Editing a minibinder against a cupin domain

The target was a cupin type-2 domain-containing protein from Alphaproteobacteria.

Target sequence: MIKHFPEVQADPGVTRQVLSDSPDLMVVAFRFQAEGAEGKLHKHPHVQSTYVESGHFVFSVDGKSFEVSPGESFVIPSNAVHGCKCLEPGILIDTFAPRRDDFLMSNP

Starting binder sequence: GYADYLPDYARDPEGFREFILEEMERRGGSDRDFRIVEWLIEQMIRMLENGEDFDEEIRINYARDALDILESVR

The predicted pose of the binder on its target:
């Protein structure tokens, strides 16, 4: 069954939308609307895999920076400090394990 | 080379910003290179202004990455 979740405002110029979930994992689309929009530096215990669906970004993971292009993917380990800056508008598909319960509670 | 000065750059990101952007302009760095370097330095500045936890070692890594970009410009 396809479950439909709302698109929610995240950081300035960035929205997020849960695409699917179970207790063990969650897939989320982060849509960056303009060059210069940032995914703010933060950390969480969830392991994250990020796939670049479109656009172009620079990421930092524990202070190591790298550019990513469509079709590329990488893992952010548990509690690694990470963030990004949008260089060309696009979409990141993030998978979290376990599920980000906070994305379910903050918006119905 | 520049690696010996990484802790100094991490402690003075504003001075580092002036230095590295002048060098990148002199070497003809691309617009993309400038945007990435600016973002790295902005993170260093924000960390100092917000007062920590992502401490000096992460700022050193940002400075190292910015210098790596500079060295990749010719």
């Amino acid at each position: 069954m396809i479950k439909h979740f709302p698109e929610v405002q995240a950081d300035p110029g960035v929205t997020r939308q849960v695409l699917s979930d179970s207790p063990d994992l969650m897939v989320v689309a982060f849509r960056f609307q303009a060059e210069g929009a940032e995914g703010k530096l933060h950390k969480h215990p969830h392991v994250q895999s990020t796939y670049v669906e479109s656009g172009h970004f620079v990421f930092s993971v524990d202070g190591k920076s790298f550019e990513v292009s469509p079709g590329e993917s990488f893992v952010i380990p548990s509690n690694a400090v990470h963030g990004c800056k949008c260089l060309e508008p696009g979409i990141l598909i993030d998978t979290f394990a376990p599920r980000r319960d906070d994305f379910l509670m903050s918006n119905p | 080379g520049y690696a010996d000065y990484l802790p100094d750059y991490a402690r003075d990101p504003e001075g580092f910003r002036e230095f590295i952007l002048e060098e990148m302009e002199r070497r003809g760095g691309s617009d993309r290179d400038f945007r990435i370097v600016e973002w790295l330095i902005e993170q260093m500045i924000r960390m100092l202004e917000n007062g920590e936890d992502f401490d000096e070692e992460i700022r050193i890594n940002y400075a190292r990455d910015a210098l790596d970009i500079l060295e990749s410009v010719r």

All structures and binding outcomes described here were computed, not measured.

In the first step, F34L presumably left the binder on par with the parent sequence, the best design so far. The edit replaced an aromatic ring in the binder's third helix with a smaller aliphatic group. Neither version could be placed reliably on the target, and Phe34 was retained.

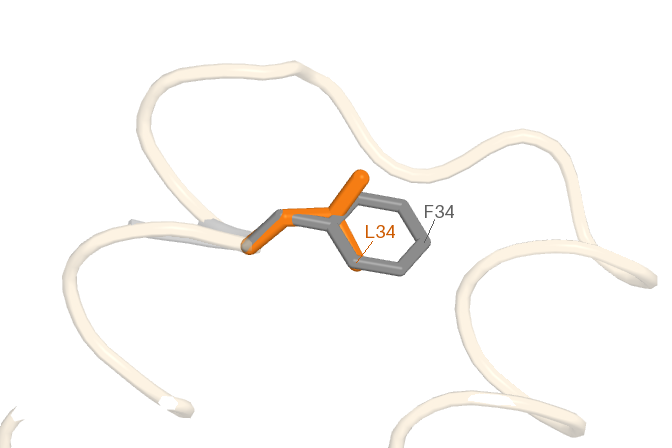
The F34L site, with no target residue near enough to draw; close-ups show old side chains in gray, new ones in orange and target residues in blue. Only one of the repeated predictions is pictured each time, with dashes for its possible hydrogen bonds; the description keeps to bonds found in a majority of the models.

The W39H variant was built next, and it was predicted to be the weaker binder. Histidine offered this third-helix position a smaller, more polar ring than tryptophan. Less nonpolar surface may have been the cost, but without a dependable model of either complex, no lost contact could be identified.

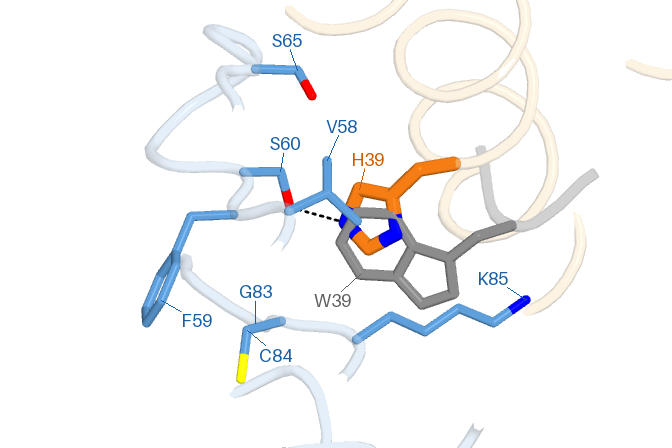
W39H with target Val58, Phe59, Ser60, Ser65, Gly83, Cys84 and Lys85.

With R32Q, the binder's predicted hold loosened. Glutamine can form hydrogen bonds but lacks the reach and positive charge of arginine. Placement remained uncertain, so a role for charge at this third-helix position was only a conjecture. Arg32 stayed.

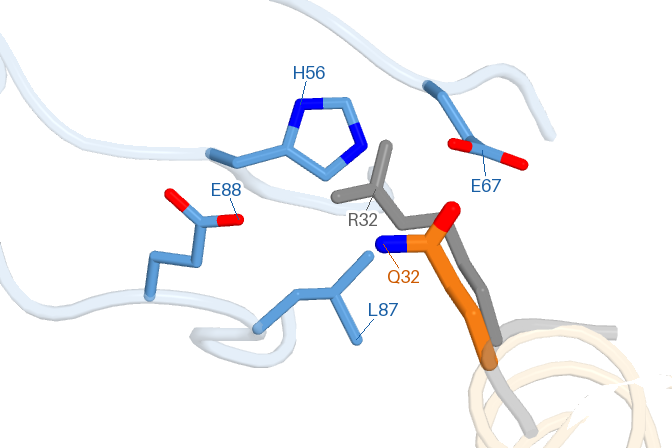
R32Q with target His56, Glu67, Leu87 and Glu88.

The next edit was G29A, and the modelled hold was neither tighter nor looser. Adding a methyl group to this binder loop left the binding arrangement unresolved, and the edit was dropped.

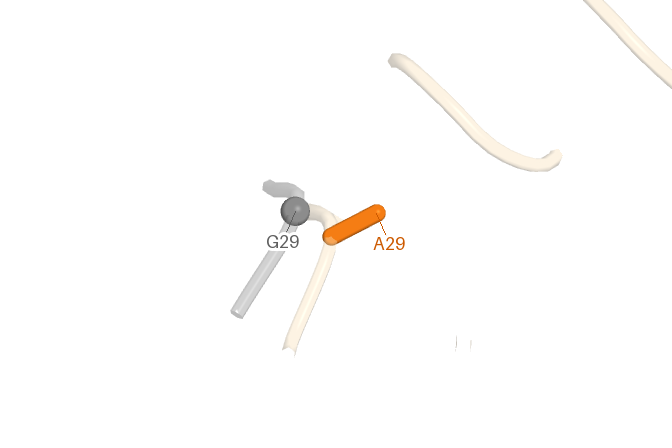
The G29A site, with no target residue within drawing range.

Against the parent sequence, F54R likely won on binding. The binder now had a credible position on the target, yet Arg54, in its fourth helix, made no consistent contact there. The benefit was presumably indirect, perhaps from removing a nonpolar group that had encouraged competing arrangements. F54R was carried forward.

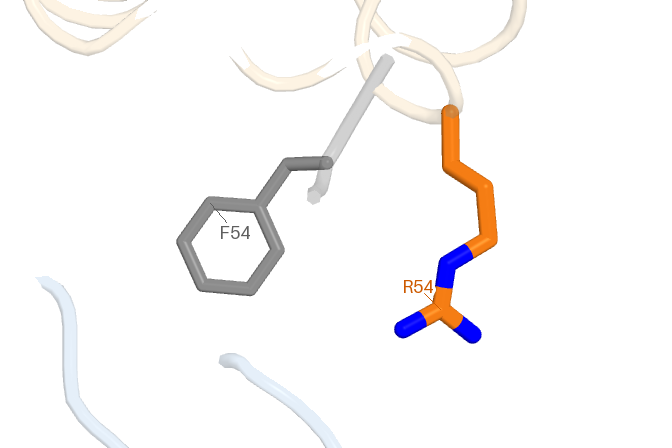
F54R, with the old binder overlaid on the new pose and no target residue close enough to show.

Q43Y was expected to weaken the complex greatly. Binder Gln43, in the third helix, had rested against Leu41 in a target loop, and with tyrosine the complex lost its defined arrangement. The rigid ring may have been too bulky for a space that suited a slender, flexible side chain.

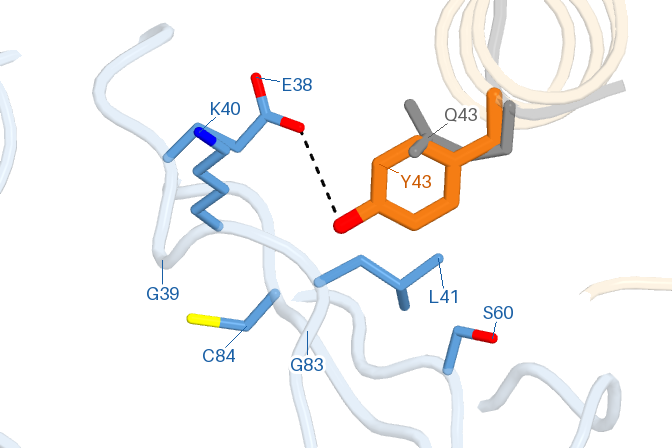
Q43Y with target Glu38, Gly39, Lys40, Leu41, Ser60, Gly83 and Cys84.

Together, I36T and R46E presumably made the binder far inferior to the parent sequence. In the third helix, Ile36 had packed against target Val58, Glu67 and Leu87, while Arg46 had formed a salt bridge with target Glu38. Threonine reduced the nonpolar surface, and glutamate put a negative charge where one was likely to be repelled. The variant had no reliable placement, and either edit could have been responsible.

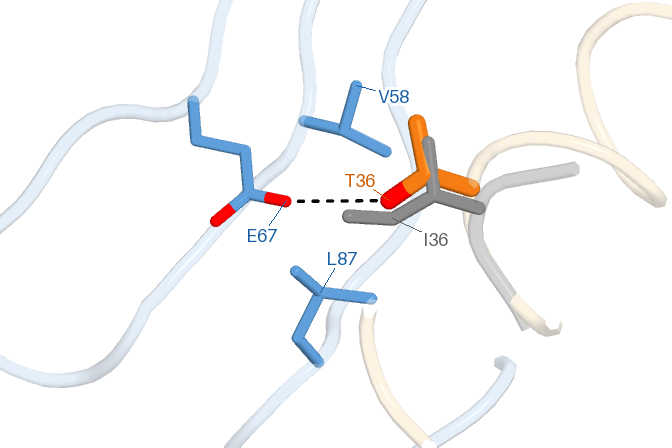
I36T with target Val58, Glu67 and Leu87.

The I36Y variant was the weaker binder in the prediction. The fit of Ile36 against the target's strands at Val58, Glu67 and Leu87 gave way to an uncertain arrangement. Since a larger side chain had not helped, this patch seemed to favor a compact, branched hydrocarbon. Ile36 was kept.

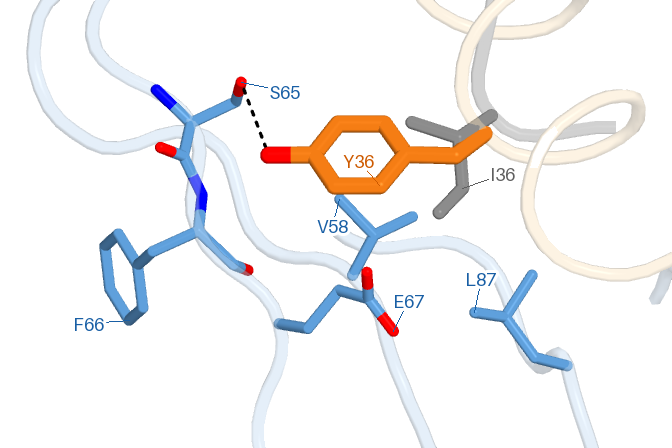
I36Y with target Val58, Ser65, Phe66, Glu67 and Leu87.

With E42A, the computed hold on the target loosened. Neither glutamate nor alanine at this third-helix position touched the target consistently, so the contacts did not explain the loss. Glu42 remained.

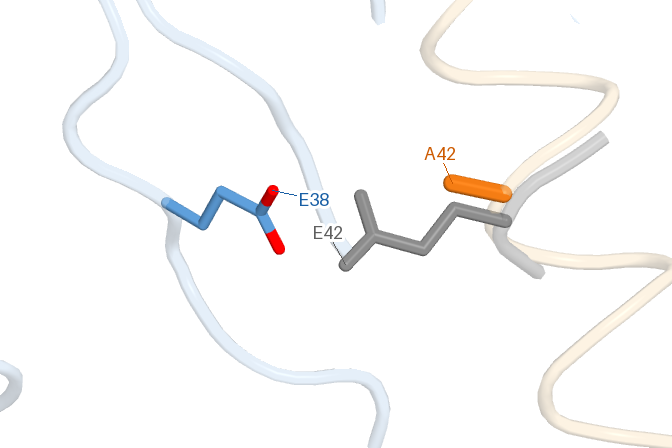
E42A with target Glu38.

The following step introduced Y62F, and the predicted hold was tighter. Binder Tyr62, in the fourth helix, had hydrogen-bonded to target Ser60 and packed against Ser60 and Gly63. Phenylalanine gave up the hydrogen bond, kept the packing and also reached target Leu41. Nearby, binder Ile58 gained contact with target Asp62 and Val81, and binder Asn61 bonded to the Asp62 backbone, although binder Arg32 lost contact with target Leu87. Removing the hydroxyl apparently let the helix settle against the target's loops, and Y62F joined the parent sequence.

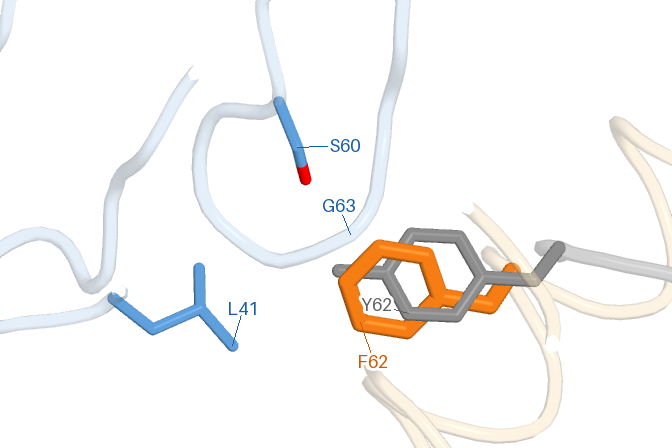
Y62F with target Leu41, Ser60 and Gly63.

The combination of L40H and F62Y likely lost on binding, by a wide margin. Binder Leu40, in the third helix, had only grazed target Ser65, whereas Phe62 had lain against target Leu41, Ser60 and Gly63. The variant could not be positioned with confidence. Tyr62 had supported a defined complex earlier, which cast suspicion on the polar His40, but that edit was not tested alone.

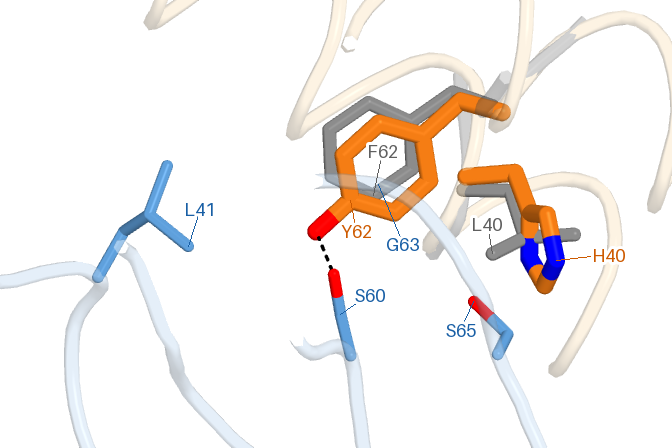
F62Y and L40H with target Leu41, Ser60, Gly63 and Ser65.

Pairing L40I with F62V was expected to weaken the complex severely. Again no dependable arrangement emerged. Isoleucine merely reshaped a side chain that had brushed target Ser65, while valine was probably too short to span target Leu41, Ser60 and Gly63 as the ring had. This step could not separate the two effects, and both edits were discarded.

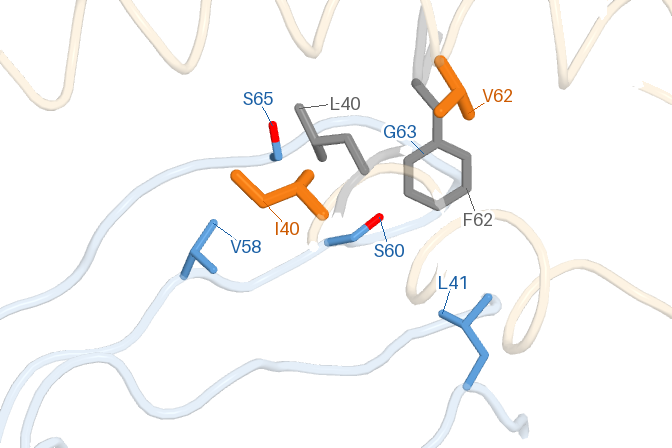
F62V and L40I, overlaid on the earlier design's pose, with target Leu41, Val58, Ser60, Gly63 and Ser65.

D31R presumably made the binder inferior to the parent sequence. Asp31, in the third helix, had made no lasting contact, whereas Arg31 formed a salt bridge with Glu35 in a target loop. That contact did not account for the result, although an exposed ion pair often contributes little because water competes for both partners. Asp31 stayed.

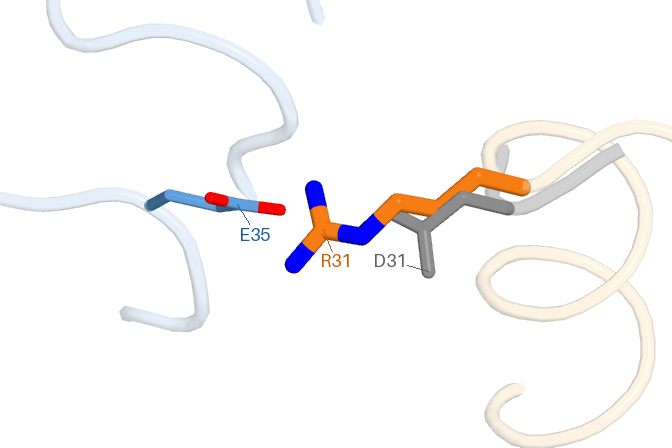
D31R with target Glu35.

The D65S variant was modelled as the stronger binder. Binder Asp65, in the fourth helix, had hydrogen-bonded to target Ser65, including its backbone. The new serine kept a backbone bond there and added one to the backbone of target Gly63. A small, neutral hydroxyl plausibly suited this main chain better than a carboxylate, which is costly to strip of water. The edit was adopted.

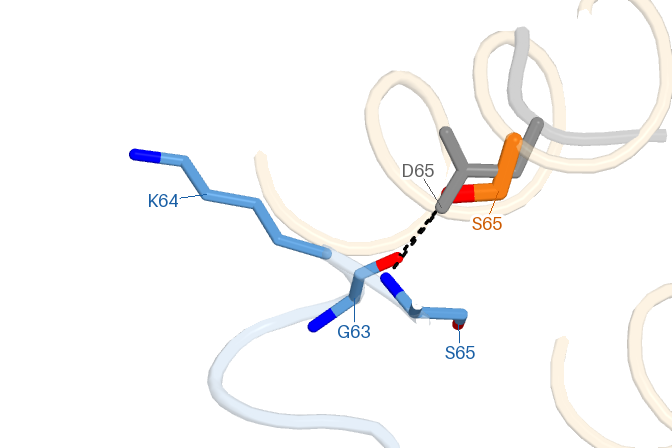
D65S with target Gly63, Lys64 and Ser65.

With L40I and E49A, the predicted hold tightened. Binder Ile40 packed against target Ser65, which leucine had only skimmed, and binder Ser65 now packed against it too. Position 49, also in the third helix, had no regular target contact before or after. Closer packing was a reasonable explanation, but neither edit could be credited alone. Both were carried forward, and the tolerance of Ile40 here suggested that Val62 had caused the earlier loss.

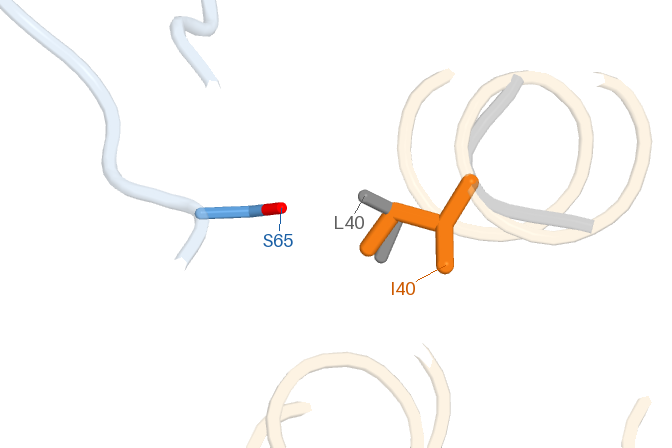
L40I with target Ser65.

Another step introduced I58R, and the computed hold was far looser. Binder Ile58, in the fourth helix, had packed against the target loop residues Asp62 and Val81. With arginine, the placement became unreliable. Despite the acidic neighbor, the site seemed to need nonpolar packing more than a long, charged side chain, and Ile58 was retained.

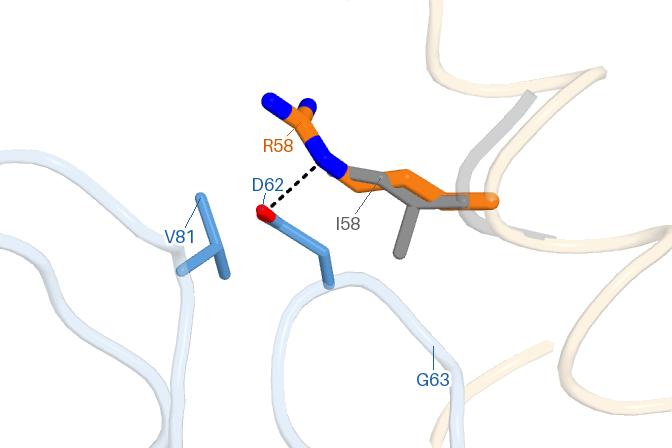
I58R with target Asp62, Gly63 and Val81.

Against the parent sequence, R35M likely tied on binding. Binder Arg35, in the third helix, had formed a salt bridge with target Glu35. Methionine instead packed against Glu35 and Leu87, and binder Arg32 regained contact with target Leu87. The added packing may have offset the lost ion pair. The parent sequence was left unchanged.

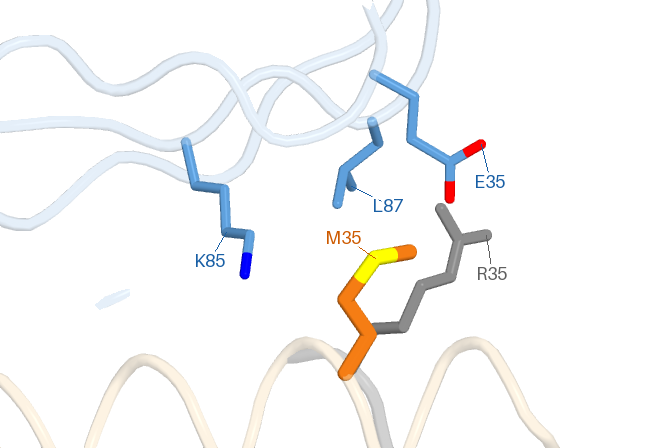
R35M with target Glu35, Lys85 and Leu87.

The best design carried L40I, E49A, F54R, Y62F and D65S. It was predicted to bind far better than the starting design, with a confidently modelled interface.

Final binder sequence: GYADYLPDYARDPEGFREFILEEMERRGGSDRDFRIVEWIIEQMIRMLANGEDRDEEIRINFARSALDILESVR

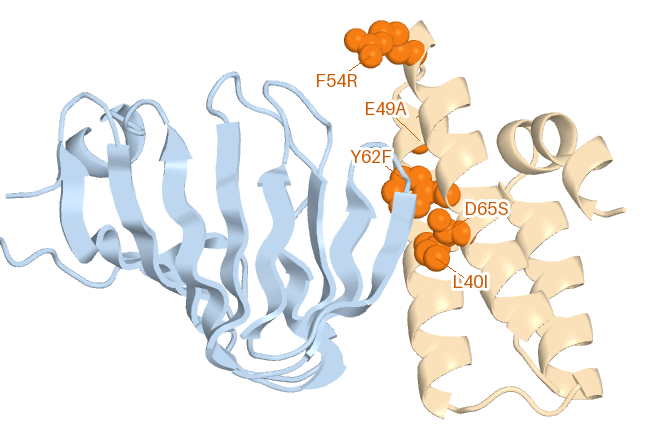
The final complex, with the target in pale blue, the binder in pale orange and side chains that differ from the start as orange spheres.

For this target, the predictions favored nonpolar packing from the binder's third and fourth helices. Trp39 covered the target's strands at Glu38, Val58 to Ser60 and Gly83 to Lys85, flanked by compact Ile36 against Val58, Glu67 and Leu87 and by Ile40 against Ser65. Binder Gln43, Met47 and Phe62 gathered around target Leu41, with a hydroxyl-free aromatic ring preferred at position 62, while Ile58 met target Asp62 and Val81.

Polar groups completed the modelled interface. Binder Arg32 paired with target Glu67 and Glu88 and hydrogen-bonded to His56, consistent with the loss on changing it to glutamine, and Arg46 paired with target Glu38. Binder Asn61 and the small, neutral Ser65 bonded to the target's backbone. Position 35 accepted arginine or methionine, and Arg54 and Glu42 were favored despite making no steady contact. The predictions argued against tyrosine at binder positions 36 and 43, histidine at 39, arginine at 31 and 58 and, less certainly, a small side chain at 62. They favored preserving close packing over adding charge simply because an acidic target residue lay nearby.